# Designing a nanobody against a Ner DNA-binding domain

The target was the Ner winged helix-turn-helix DNA-binding domain-containing protein from Alphaproteobacteria, possibly just one domain of it.

Target sequence: MHMGMNSQKTLPTEPHERAVWVLGQLRLRGESYASISRKAGKSRFAARQAMYQPSAELERALADALEMPVHQLFPERFDGKGRRIHQERGAAA

Starting nanobody, numbered sequentially along the chain: QVQLVESGGGLVQAGGSLRLSCAASGFIFSLADFAWYRQAPGKEREWVAAIFSDGGTTKYADSVKGRFTISRDNAKNTVYLQMNSLKPEDTAVYYCYVYLGLEYWGQGTQVTVSA

Computed backbone of the complex, before any changes:
Amino acid sequence: MHMGMNSQKTLPTEPHERAVWVLGQLRLRGESYASISRKAGKSRFAARQAMYQPSAELERALADALEMPVHQLFPERFDGKGRRIHQERGAAA
Amino acid sequence: QVQLVESGGGLVQAGGSLRLSCAASGFIFSLADFAWYRQAPGKEREWVAAIFSDGGTTKYADSVKGRFTISRDNAKNTVYLQMNSLKPEDTAVYYCYVYLGLEYWGQGTQVTVSA
């Protein structure tokens, strides 16, 4: 059924499904979560963790690898003006 | 059942050419994006090229640009990798890859380039 393949070209909204989708897109471009982390100078797990925990640097690196705007990849992490709703600066952790 | 079957590998002299085929079945071929990967003994699997269904965009690793051409034939459900000006460092098992909600890999086809 070709409908399943069409749905696989659209960004899933559920975080785990999105993480699997992003891995597929990375692999089509010769990347992986580990390679993105390595290029960013971070631990091998950092890019995958960014799919679940906000990280401005890794989110940008992932979006750049996929050639899409970061607010399109992580719409829930940005406001309607495209500004980051980033809690790392205002949160105690 | 998703299947990817590579063929066309073999032994070739440096400077020669080979064309690899990846026959695909079990899904709508024309809507899928494909990649070729390769793995030399003792090395990690390395991306070689990709072909996307939207507009037929292709991408290549720097090591193969200008020598390799990825293409697809939707009527035959087949992806090709034309490999020209082969070098001994191109020696590897070549794998076809597709993403369809899950990652799928073919069994691979051996390419050996002798000096």
């Amino acid at each position: 059924m070709h409908m399943g393949m069409n749905s696989q070209k659209t960004l899933p909204t559920e975080p785990h499904e999105r993480a699997v989708w992003v891995l597929g897109q990375l692999r089509l471009r010769g990347e992986s979560y580990a390679s993105i982390s390595r290029k960013a100078g971070k631990s091998r797990f950092a890019a995958r963790q960014a799919m679940y925990q906000p990280s401005a640097e890794l989110e940008r690196a992932l979006a750049d690898a996929l050639e899409m705007p970061v607010h399109q990849l992580f719409p829930e992490r940005f406001d309607g003006k495209g500004r980051r709703i980033h809690q790392e600066r205002g949160a105690a952790a | 059942q998703v299947q990817l079957v590579e063929s066309g590998g073999g032994l070739v002299q440096a400077g020669g050419s080979l064309r690899l085929s990846c026959a695909a079945s079990g899904f709508i071929f024309s809507l899928a994006d494909f990649a070729w990967y390769r793995q030399a003994p003792g090395k990690e699997r390395e991306w070689v090229a990709a072909i996307f269904s939207d507009g037929g965009t292709t991408k290549y690793a720097d090591s193969v640009k200008g020598r390799f051409t990825i293409s697809r034939d939707n009527a035959k459900n087949t992806v090709y990798l034309q490999m020209n000006s082969l070098k001994p460092e191109d020696t590897a098992v070549y794998y076809c890859y597709v993403y369809l909600g899950l990652e799928y890999w073919g069994q691979g086809t051996q390419v050996t380039v002798s000096a």

Every structure and effect described here was computed by modelling the interface, and none was measured.

## F52I

We begin in the binder's CDR2, where F52I ranked worse than the starting design. The phenylalanine had rested against target L28 and R29, and with isoleucine the nanobody could not be placed reliably. Both are hydrophobic, so the ring's broad, flat face probably mattered.

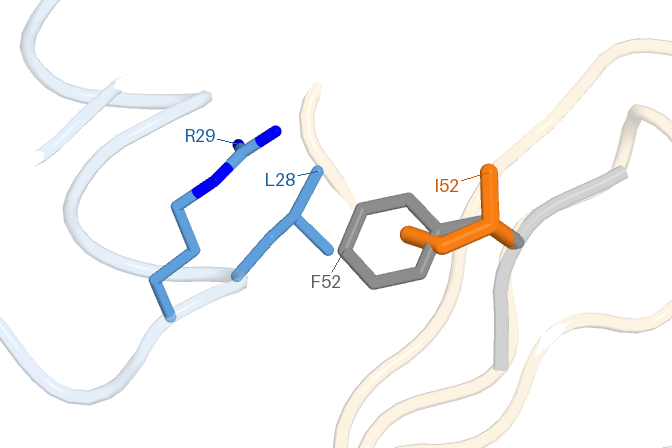
F52I beside target L28 and R29, with the old side chain gray, the new one orange and the target blue. Each close-up shows one of several predicted models, with close polar atoms joined by dashes; some don't hold up in repeat predictions, and the text doesn't count them.

## A50W

Nearby, A50W was predicted to impair binding severely. The alanine had only grazed target L28, and the variant had no dependable docked position. There may simply have been no room for tryptophan.

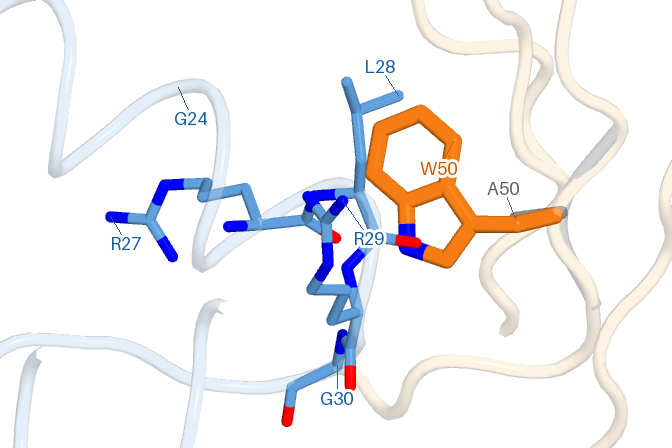
A50W laid onto the earlier pose, near target G24 and R27 to G30.

## L31F, A50L and Y99N

This combination underperformed in silico, again leaving the pose uncertain. Binder L31 had made a backbone hydrogen bond to target K9, A50 had brushed target L28, and Y99 had covered target Q8, V20, W21 and G24. Asparagine offers much less surface than tyrosine, but any of the substitutions could have been responsible.

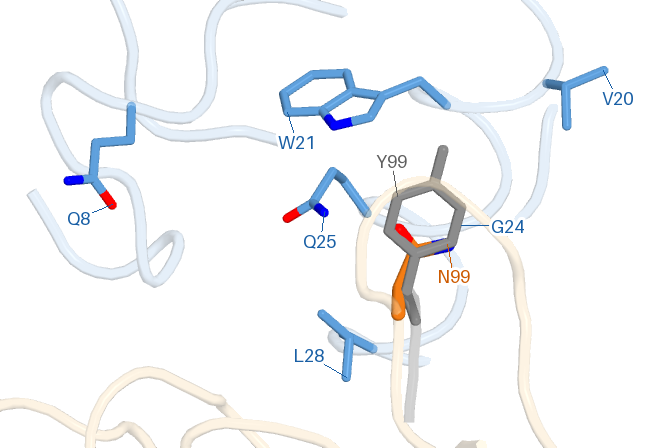
Y99N with target Q8, V20, W21, G24, Q25 and L28.

## D33S

In CDR1, D33S was predicted to improve binding and became the baseline. The aspartate had formed a salt bridge with target K9 while touching target L28. Serine gave up the bridge but kept the L28 contact, and binder A35 now met that leucine too. A small, neutral residue plausibly suited this hydrophobic spot better than a charge.

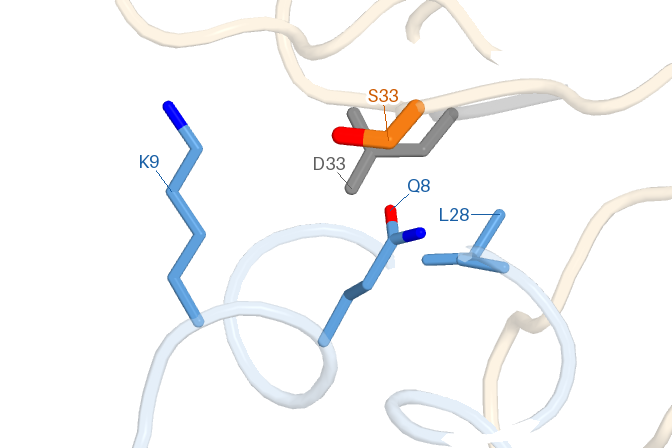
D33S with target Q8, K9 and L28.

## F27P, F34T and K59Y

Together, these ranked worse than the baseline, and the nanobody shifted. Binder position 27 lacked a lasting contact either way, and position 34 still only skimmed target L28. Tyrosine could not replace the salt bridge from binder K59 to target E67, one possible cost alongside changes to CDR1's shape.

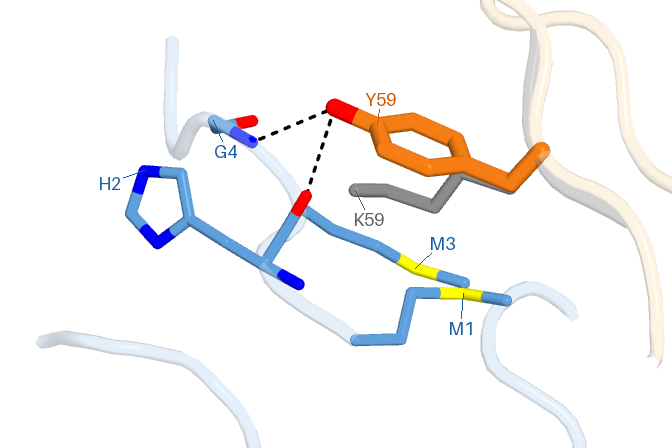
K59Y with target M1, H2, M3 and G4, the old binder laid onto the new pose.

## I28T

The binder substitution I28T left predicted binding about the same and was not kept. Isoleucine had leaned on target M5, whereas the smaller, more polar threonine found no regular partner. That hydrophobic contact seemed dispensable.

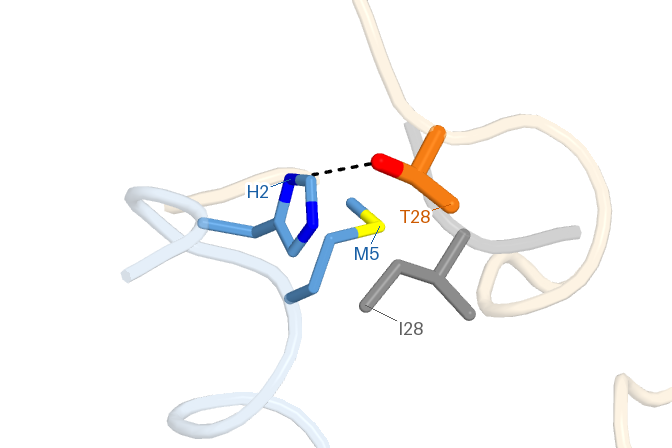
I28T with target H2 and M5.

## L31W, A35L and F52Y

This round ranked far worse, with no trustworthy pose. Binder L31 had lightly touched target N6, Q8 and K9, A35 had met target L28, and F52 had covered target L28 and R29. Every substitution added bulk, so crowding was plausible, though its source could not be isolated.

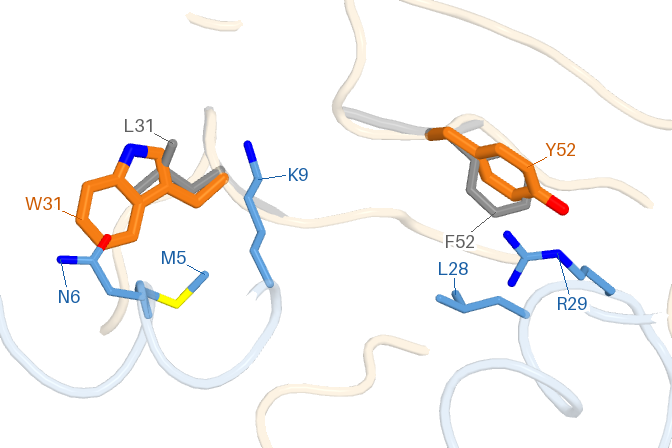
F52Y and L31W laid onto the earlier pose, near target M5, N6, K9, L28 and R29.

## G56D

G56D made no appreciable difference in silico, and the baseline stood. Neither glycine nor aspartate at this CDR2 position engaged the target consistently, so the added charge presumably had little to act on.

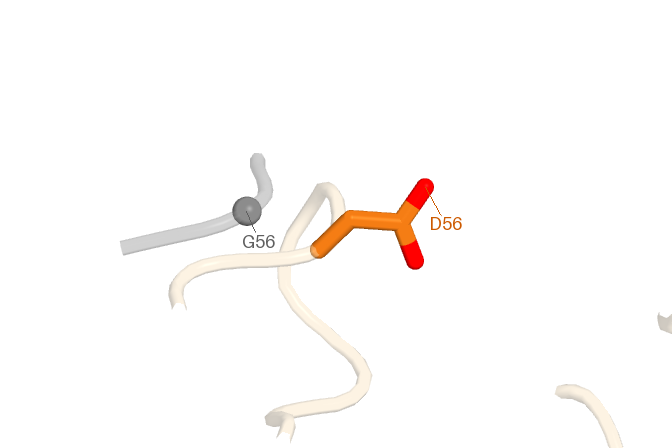
G56D, with no target residue close enough to be drawn.

## F27M, L31M and F52D

These substitutions were predicted to impair binding. Binder position 27 stayed out of regular contact, and position 31 traded faint contacts with target N6, Q8 and K9 for one with S7. Aspartate at 52 lost the ring's hold on target L28 and R29, the pose moved, and binder A35 left that leucine. This fitted a need for a ring at 52, without proving it.

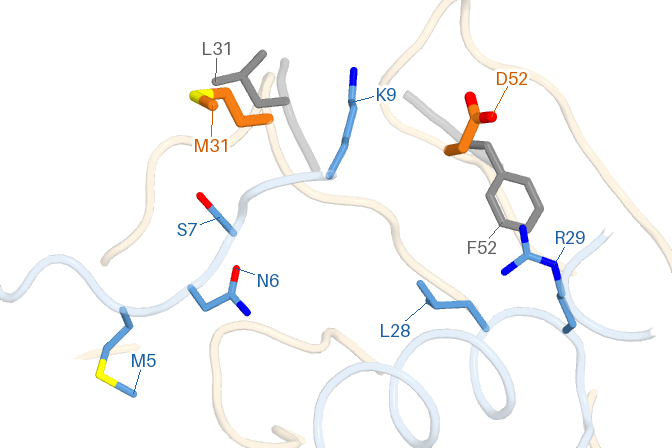
F52D and L31M with target M5, N6, S7, K9, L28 and R29.

## E103D

In CDR3, E103D ranked level with the baseline and was set aside. The shorter aspartate preserved the salt bridge to target R27 and also nestled against that arginine. Either acid apparently served.

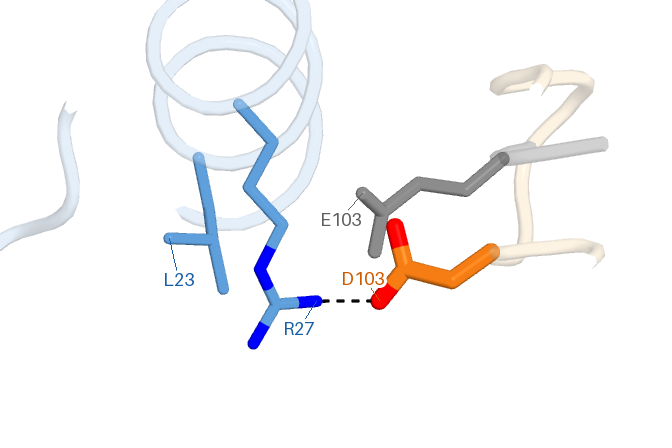
E103D with target L23 and R27.

## S33F

Back in CDR1, S33F underperformed badly in silico. Serine had fitted against target L28, but phenylalanine left the complex without a reliable arrangement. Given the earlier gain from D33S, this position appeared to need something small as well as neutral.

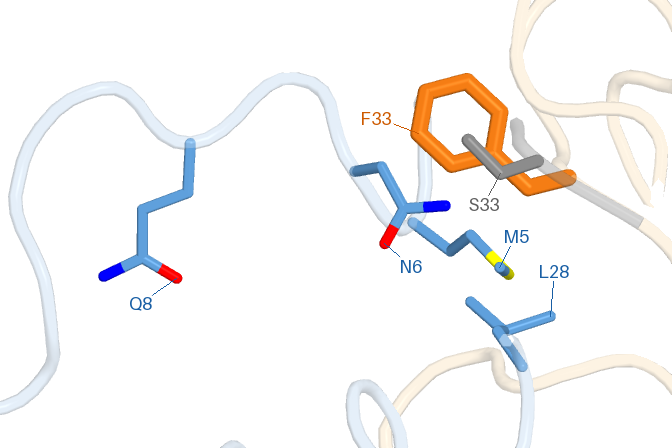
S33F with target M5, N6, Q8 and L28.

## L100F

The CDR3 substitution L100F outperformed the baseline in silico and replaced it. Leucine had scarcely reached target Q8, while phenylalanine lay against it. The wider ring may have offered the glutamine more surface.

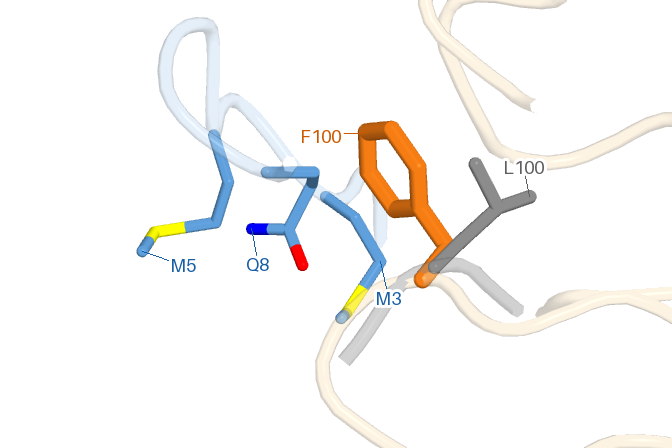
L100F with target M3, M5 and Q8.

## K59R

On its own, K59R left the ranking essentially unchanged and was not adopted. Binder K59 had bridged to target E67 while sitting near the positive target R29. Arginine kept that like-charge neighbor and lost the bridge, and the contacts did not explain why this cost nothing.

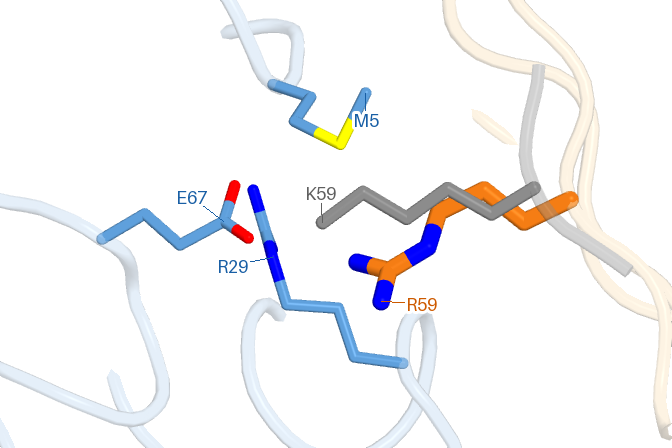
K59R with target M5, R29 and E67.

## L31T, K59R and F100A

In this combination the design ranked better, and all three substitutions entered the baseline. Binder R59 now kept the bridge to target E67 and reached target M5, still close to R29. Meanwhile, the smaller T31 and A100 gave up contacts with target N6 and Q8, respectively.

Since K59R alone had been neutral, we cannot hand it the credit. Trimming the loops may have helped the nanobody settle, and the ring at 100 was evidently not essential.

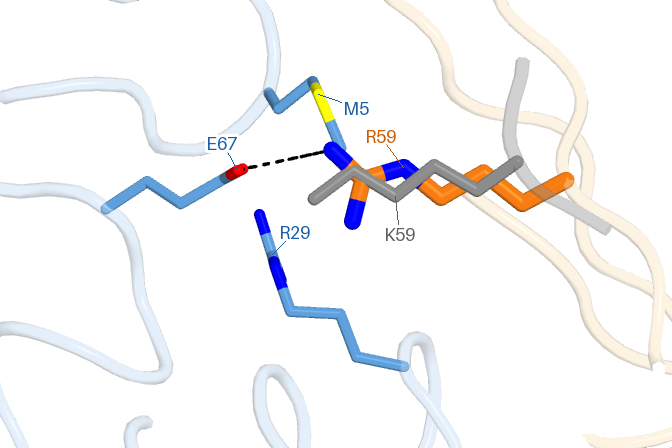
K59R in the combined variant, with target M5, R29 and E67.

## F34Y, S53N and Y99D

Predicted binding was greatly impaired by this set, and no credible pose emerged. Binder F34 had been marginal to target L28 and S53 had lacked a steady partner, but Y99 had covered target V20, W21 and G24. Putting a charge against that nonpolar helix face was a likely, though unisolated, cause.

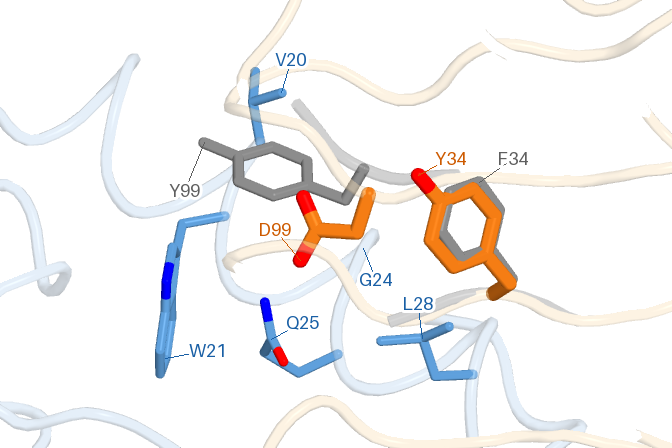
Y99D and F34Y laid onto the earlier pose, near target V20, W21, G24, Q25 and L28.

## F52W

F52W performed much like the baseline in silico, so phenylalanine stayed. Tryptophan held target L28 and R29 but lost M5, while binder A50 gained contact with L28 and binder Y97 lost it. Unlike isoleucine earlier, another aromatic ring seemed able to do the job.

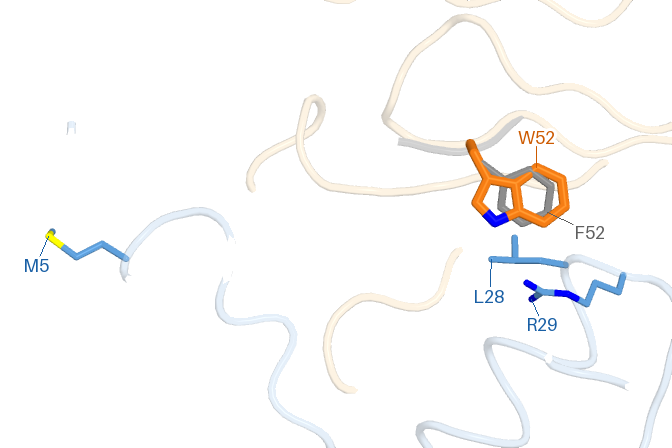
F52W with target M5, L28 and R29.

## Y97T

With Y97T in CDR3, the design ranked far worse. Tyrosine had lain across target R27 and L28, and threonine held neither. The pose shifted: binder Y99 left target V20 and W21 for R27 and L28, and binder E103 lost target L23. A new hydrogen bond from binder Y37 to target R27 did not compensate. The ring at 97 probably kept its neighbors in register.

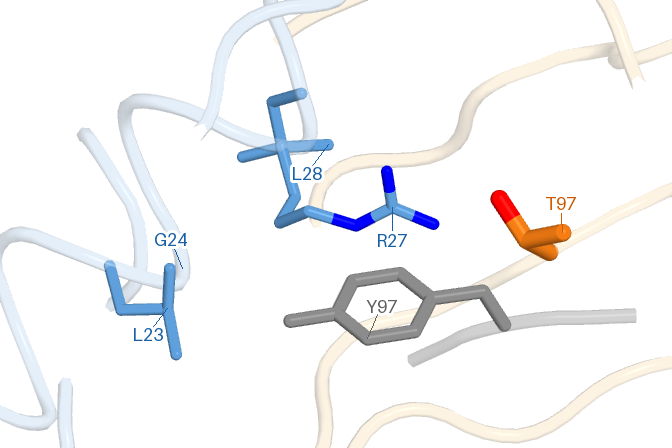
Y97T with target L23, G24, R27 and L28.

## D54W, R59K and E103Q

This round underperformed in silico. Binder position 54 moved from target G4 to M3, and lysine at 59 kept the E67 bridge but lost target M5. Binder Q103 touched target L23, G24 and R27, with a hydrogen bond replacing the R27 salt bridge. Binder Y97 gained a hydrogen bond to the backbone of target G24, while binder W47 lost its packing against target L28. The lost charge pair may have mattered, but no substitution was isolated here.

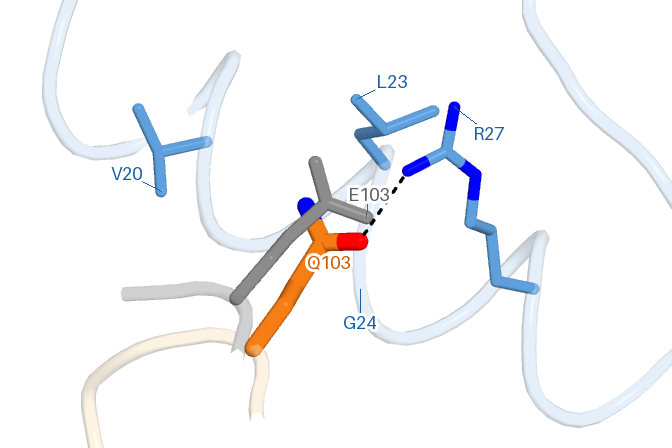
E103Q with target V20, L23, G24 and R27.

## What this target wants from a binder

The best design carried L31T, D33S, K59R and L100A, the last by way of phenylalanine. It ranked far better than the start, with a confidently predicted interface.

Final sequence: QVQLVESGGGLVQAGGSLRLSCAASGFIFSTASFAWYRQAPGKEREWVAAIFSDGGTTRYADSVKGRFTISRDNAKNTVYLQMNSLKPEDTAVYYCYVYAGLEYWGQGTQVTVSA

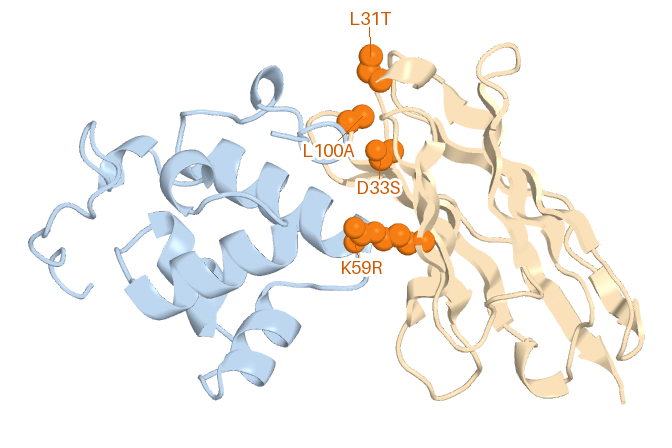
The final complex, target pale blue and binder pale orange, with side chains that differ from the start as orange spheres.

The predictions favored enclosing target L28 with both aromatic and small side chains. That meant phenylalanine or tryptophan at binder position 52 and tyrosine at 97, with serine at 33 and alanines at 35 and 50, although 35 was never varied alone. Binder Y99 covered target V20, W21 and G24. Framework residues Y37 and W47, never substituted, hydrogen-bonded to the backbone of target R27 and L28, respectively.

Around that core, the models favored an acid at binder 103 for target R27 and a basic residue at 59 for target E67, though neither charge was removed in isolation. Binder positions 28 and 56 tolerated the changes tried, and 31 and 100 needed no lasting contact.

The clearest things to avoid, on these predictions, were bulky rings at 33 or 50, the original acid at 33, and loss of the ring at 52 or 97. Small polar replacements for Y99 also looked risky, though they were tested only in combinations.